The nanobody covered a mostly helical face of an acyl carrier protein from Actinomycetota, where hydrophobic side chains lay among polar and acidic ones, along with part of the N-terminal loop.

Target: MSAAPMTPDQVLAVVQSAVATVLELDPDSVGRETRFRADLQADSLALVEIVEIVEETLAPLARSGFHIDDEDLDALTTVGEAVDYAVSRL

Starting nanobody: EVQLQASGGGFVQPGGSLRLSCAASGATSGVILKGWFRQAPGKEREFVSAIITGAEDTHYYADSVKGRFTISRDNSKNTVYLQMNSLRAEDTATYYCAWIVPSGRGGASAYWGQGTQVTVSS

None of these binders was made or assayed, so all structures and binding effects are predictions. Numbering runs sequentially along each chain, not by an antibody scheme, and every replacement is in the binder.

## Mutant 1

Due to glycine in place of Ala55, valine in place of Thr58 and alanine in place of Pro102, the predicted interaction was reinforced. In CDR2, Gly55 kept the backbone hydrogen bond to the target's Gln16 but gave up its Asp28. Val58, with a methyl where the hydroxyl had been, reached the target's Ala13 as well as Gln10, and Ala102 in CDR3 added the target's Ile53. Extra nonpolar contact may have helped, though the replacements were not separated. This became the running best.

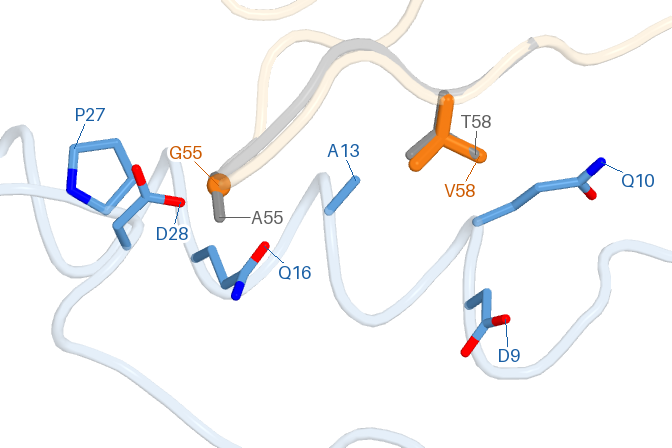
Gly55 and Val58 near target Gln10, Ala13, Gln16 and Asp28, with old side chains gray, new ones orange and target residues blue. Throughout, dashed lines are the polar contacts of just the one model drawn; the text follows the consensus of the predictions, so the two can differ.

## Mutant 2

Here was the call for phenylalanine in place of Ala102: predicted binding was sharply down. The ring added the target's Val22 and Glu49, but Gly55 lost its hydrogen bond and the binder's Leu33 and Ile52 each lost a partner. The bulk probably shifted the whole nanobody.

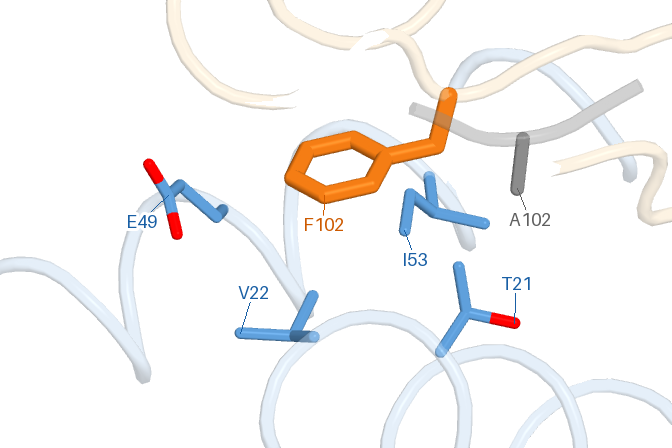
Phe102 with target Thr21, Val22, Glu49 and Ile53.

## Mutant 3

Modeling suggested that, with valine in place of Leu33, the binder gained affinity. The shorter CDR1 side chain still met the target's Leu61, while the binder's Ile32 picked up target Thr57 and its Ile100 picked up target Pro60. Trimming perhaps let these neighbors settle closer. Val33 was carried forward.

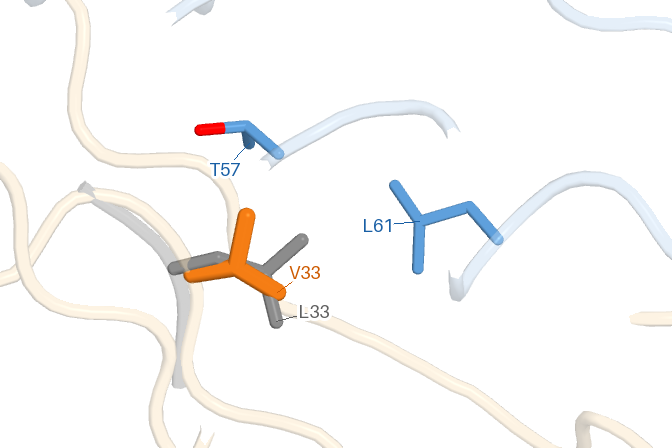
Val33 with target Thr57 and Leu61.

## Mutant 4

Tyrosine in place of both Gly54 and Gly107, compared with the running best, was predicted to reduce affinity greatly, and no reliable binding mode emerged. Gly54 had skimmed the target's Ala13, Gln16, Ser17 and Pro27, and Gly107 its Glu49 to Glu56 stretch. Either spot may have lacked room for a ring.

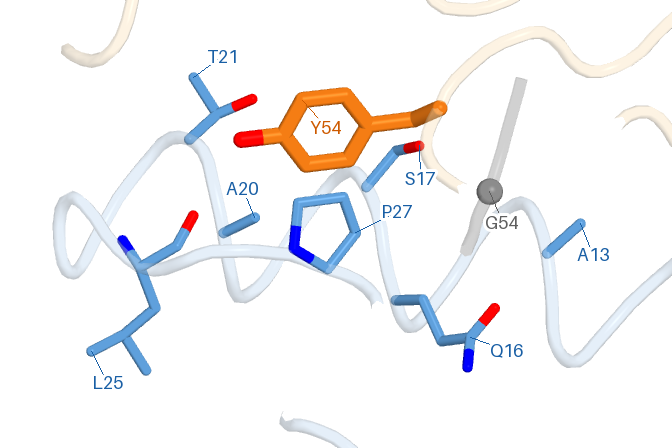
Tyr54, laid onto the earlier design's pose, near target Ala13, Gln16, Ser17 and Pro27.

## Mutant 5

With leucine in place of Ala108, predicted affinity fell steeply. This CDR3 residue still touched the target's Glu56 but lost its backbone hydrogen bond there, and the binder's Ile32, Val33 and Ile100 all lost packing. The longer side chain seemed to prop the surfaces apart.

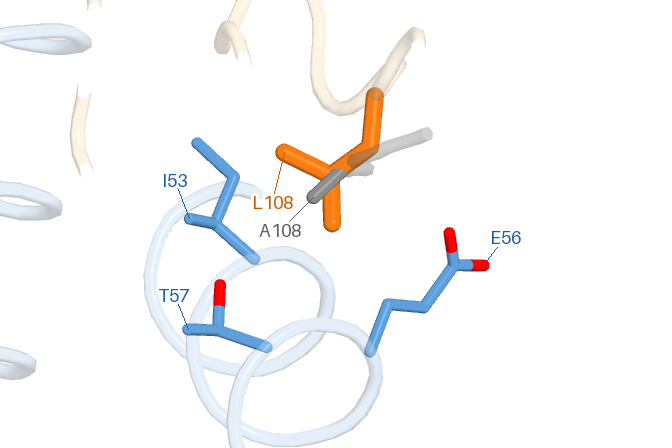
Leu108 with target Ile53, Glu56 and Thr57.

## Mutant 6

Due to threonine in place of Val31 and glycine in place of Glu56, the modeled interaction was strengthened. Neither new residue touched the target steadily, so contacts did not explain it. The binder's glutamate had grazed the target's Asp28, and removing it may have eased charge repulsion. Both joined the running best.

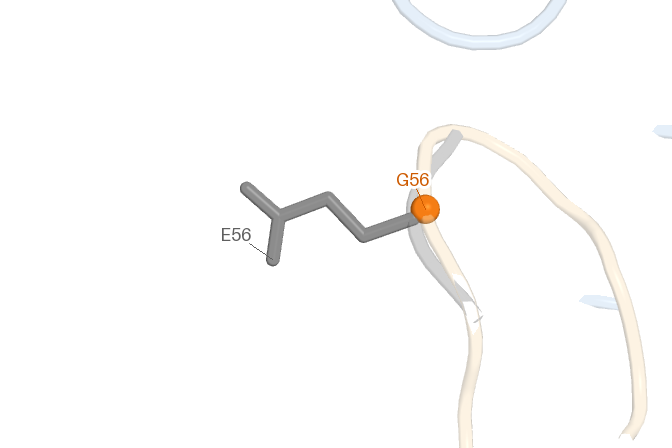
Gly56 in place of the binder's glutamate, with no target residue close enough to draw.

## Mutant 7

For alanine in place of Gly55, methionine in place of Ile100 and glutamate in place of Gly106, the call was that predicted binding went down. Ala55 regained the target's Asp28, but Met100 held only its Pro60, dropping Thr57. Glu106 made no steady contact where glycine had brushed the target's acidic Glu49 and Glu52. A new salt bridge from binder Arg105 to target Glu49 was evidently not enough to compensate.

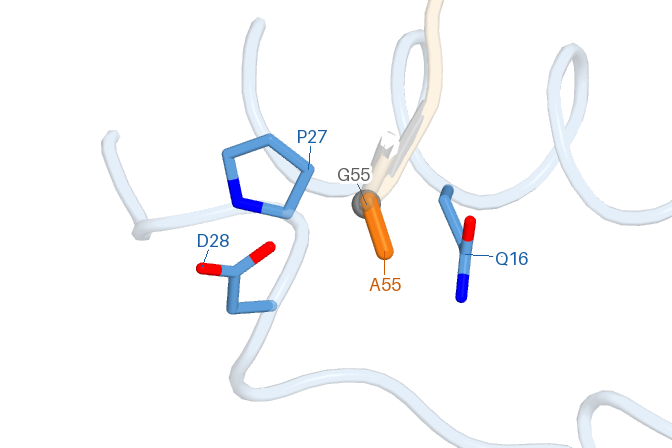
Ala55 with target Gln16, Pro27 and Asp28.

## Mutant 8

Modeling suggested that, with methionine in place of Gly54 and serine in place of Val58, the binder lost much of its affinity, and its placement became uncertain. Methionine probably crowded the helix that glycine had skimmed, while serine lacked the methyls that valine had set against the target's Gln10 and Ala13.

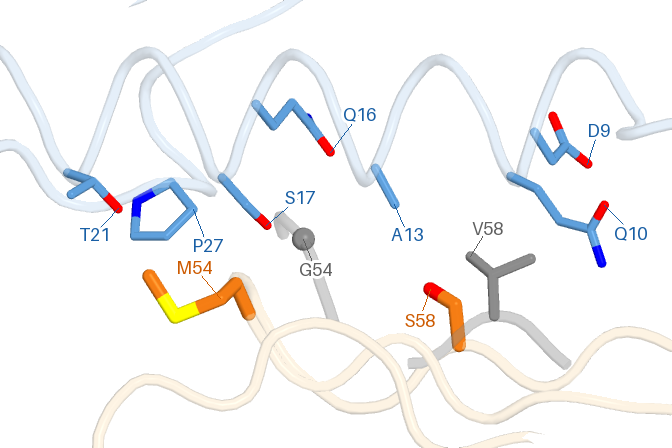
Met54 and Ser58 near target Gln10, Ala13, Gln16 and Ser17.

## Mutant 9

Lysine in place of Gly54 plus leucine in place of Ala108 was predicted to reduce affinity severely relative to the running best. No dependable complex was found. Leu108 had already been costly alone, so lysine's share was unclear, though crowding at position 54 was again plausible.

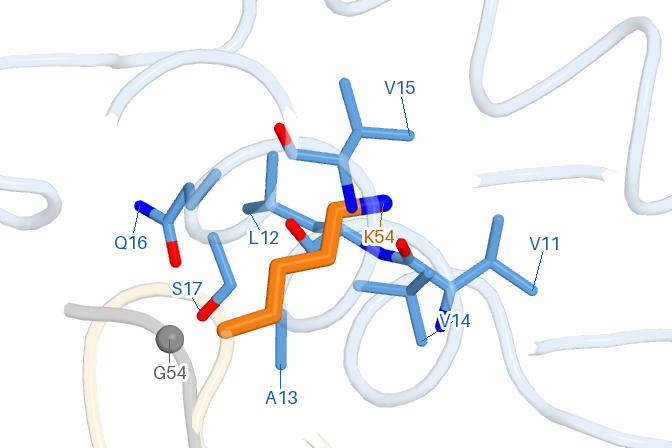
Lys54, laid onto the earlier design's pose, near target Ala13, Gln16 and Ser17.

## Mutant 10

With valine in place of Ile100, computed affinity fell. Valine kept the target's Thr57 but lost its Pro60, suggesting that isoleucine's extra carbon was needed to span both.

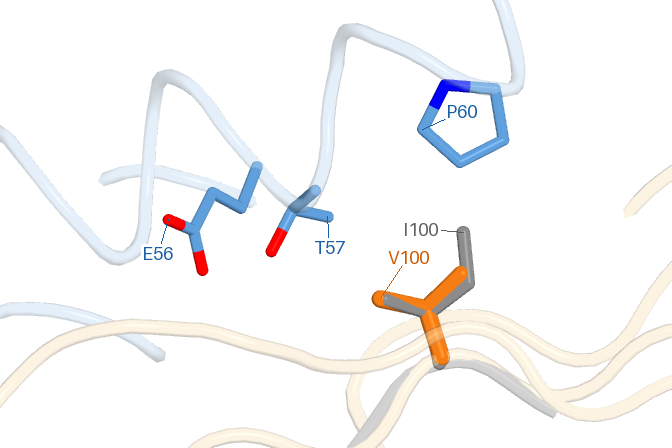
Val100 with target Glu56, Thr57 and Pro60.

## Mutant 11

Due to aspartate in place of Thr53 and serine in place of Gly107, the predicted interaction was undermined. Asp53 kept the backbone hydrogen bond to the target's Ser17, and Ser107, like glycine, only grazed the target. Contacts explained little, though added negative charge may have suited this acidic protein poorly.

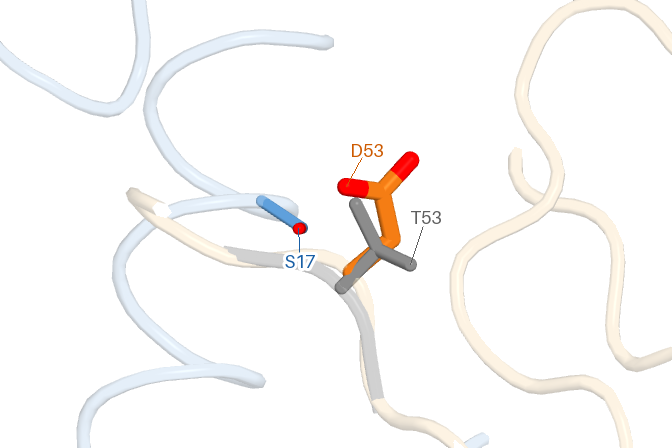
Asp53 with target Ser17.

## Mutant 12

The call for leucine in place of Val33 and threonine in place of Val58, both starting residues, was that predicted binding was down. Leu33 still met the target's Leu61, but Thr58 let go of its Ala13, and binder Ile100 lost target Pro60. This largely reversed the packing gained with the two valines.

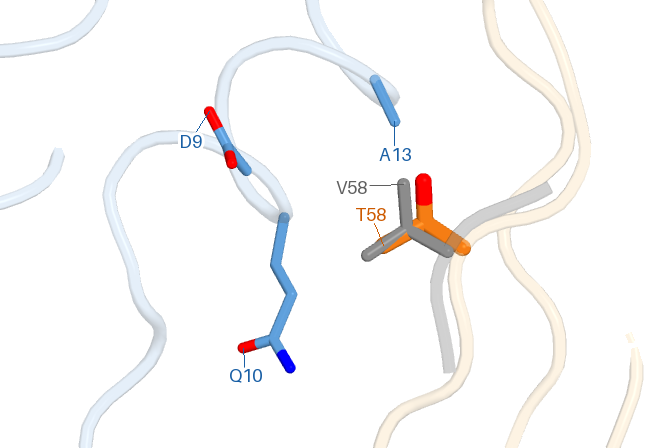
Thr58 with target Asp9, Gln10 and Ala13.

## Mutant 13

Modeling suggested that, given serine in place of Val33, leucine in place of Ile52 and alanine in place of Gly55, the binder lost a great deal of affinity. Small, polar Ser33 left the target's Leu61, and Leu52, branched differently from isoleucine, missed its Ala13. Ala55 kept its hydrogen bond, so lost hydrophobic packing seemed the likelier cause.

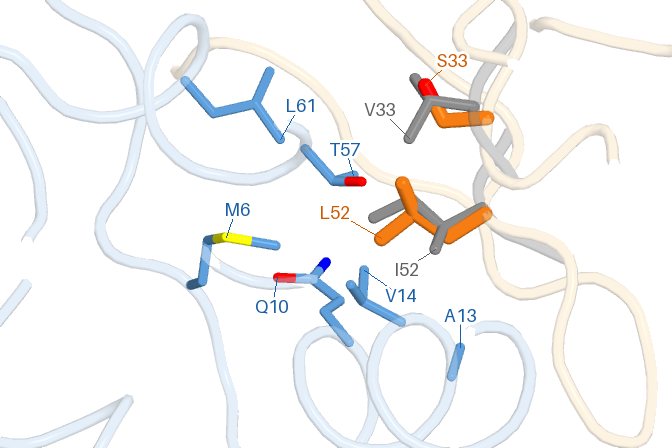
Leu52 and Ser33 near target Gln10, Ala13, Val14 and Leu61.

## Mutant 14

Valine in place of Ile52, threonine in place of Gly104 and alanine in place of Gly107, compared with the running best, were predicted to reduce affinity drastically. Val52 no longer reached the target's Gln10, Thr104 settled against its Thr21, and Ala107 only brushed its Ile53. Binder Ile100 also lost target Pro60. Thinner packing or a stiffer CDR3 could have been responsible.

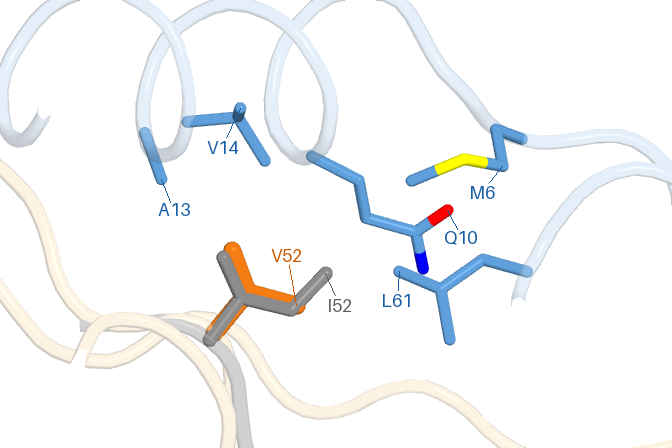
Val52 near target Gln10, Ala13 and Val14.

## Mutant 15

With serine in place of Gly104, predicted affinity stayed about where it was. Serine rested on the target's Thr21, which glycine had only grazed, but that apparently added little. The running best kept glycine.

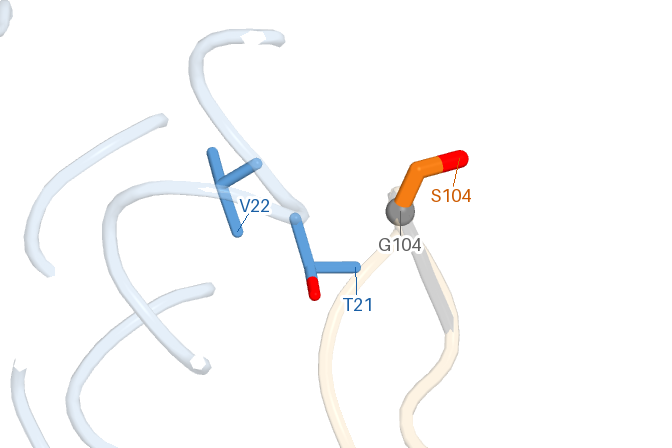
Ser104 with target Thr21 and Val22.

## Mutant 16

Due to threonine in place of Ile32 and leucine in place of Ile100, the modeled interaction was badly undermined. Thr32 gained a hydrogen bond to the target's Ser17 but abandoned its Val14 and Thr57, and Leu100 missed its Pro60. The polar gain probably could not repay the lost packing.

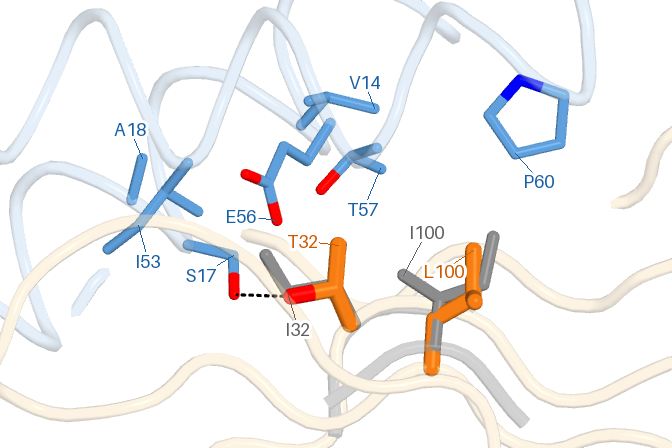
Thr32 and Leu100 near target Val14, Ser17, Thr57 and Pro60.

## Mutant 17

Here was the call for alanine in place of Gly55 and leucine in place of Gly106: predicted binding was flat. Ala55 again held the target's Gln16 and touched its Asp28, while Leu106 merely grazed its Glu56. Both seemed tolerated, but neither was kept.

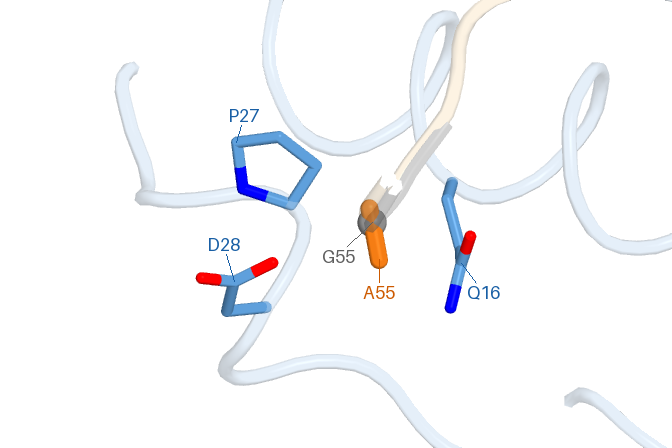
Ala55 beside target Gln16, Pro27 and Asp28.

## Mutant 18

Modeling suggested that, with lysine in place of Gly106, the binder roughly retained its affinity. Lysine only skirted the target's Glu52, although binder Arg105 formed a salt bridge with target Glu49. Such exposed charge pairs often gain little over contact with water. The running best stood.

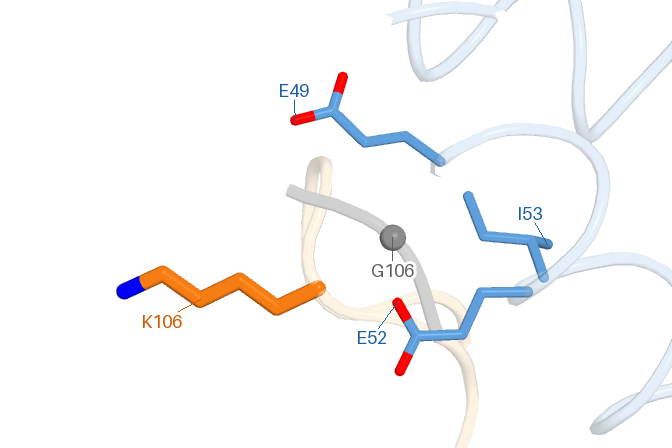
Lys106 with target Glu49, Glu52 and Ile53.

## What the predictions favored

The best design was mutant 6, carrying Thr31, Val33, Gly55, Gly56, Val58 and Ala102, and it was predicted with a confident interface to bind far better than the start.

Final nanobody: EVQLQASGGGFVQPGGSLRLSCAASGATSGTIVKGWFRQAPGKEREFVSAIITGGGDVHYYADSVKGRFTISRDNSKNTVYLQMNSLRAEDTATYYCAWIVASGRGGASAYWGQGTQVTVSS

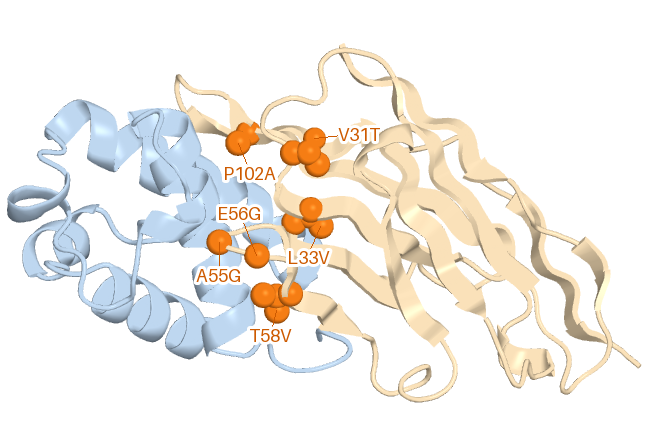
The final complex, target pale blue and binder pale orange, with side chains that differ from the start as orange spheres.

The predictions favored closely fitted aliphatic side chains on the binder: Ile32 against the target's Val14, Ser17 and Thr57, Val33 against its Leu61, Ile52 and Val58 around its Gln10 and Ala13, and Ile100 across its Thr57 and Pro60. The evidence was most direct at 33 and 100, where replacements were tried alone. Binder positions 53, 55, 59 and 108 supplied backbone hydrogen bonds to the target's Ser17, Gln16, Gln10 and Glu56, respectively, and the unaltered framework residues Phe47 and Tyr60 covered its Leu61 and N-terminal loop.

Small residues were favored at binder positions 102 and 108, and probably at 54 and 107, although those glycines were only changed alongside others. Positions 55, 104 and 106 tolerated some variation without predicted gain. The things to avoid were bulk at the tight spots, polar substitutes for the packing residues and, more tentatively, negative charge facing this acidic target.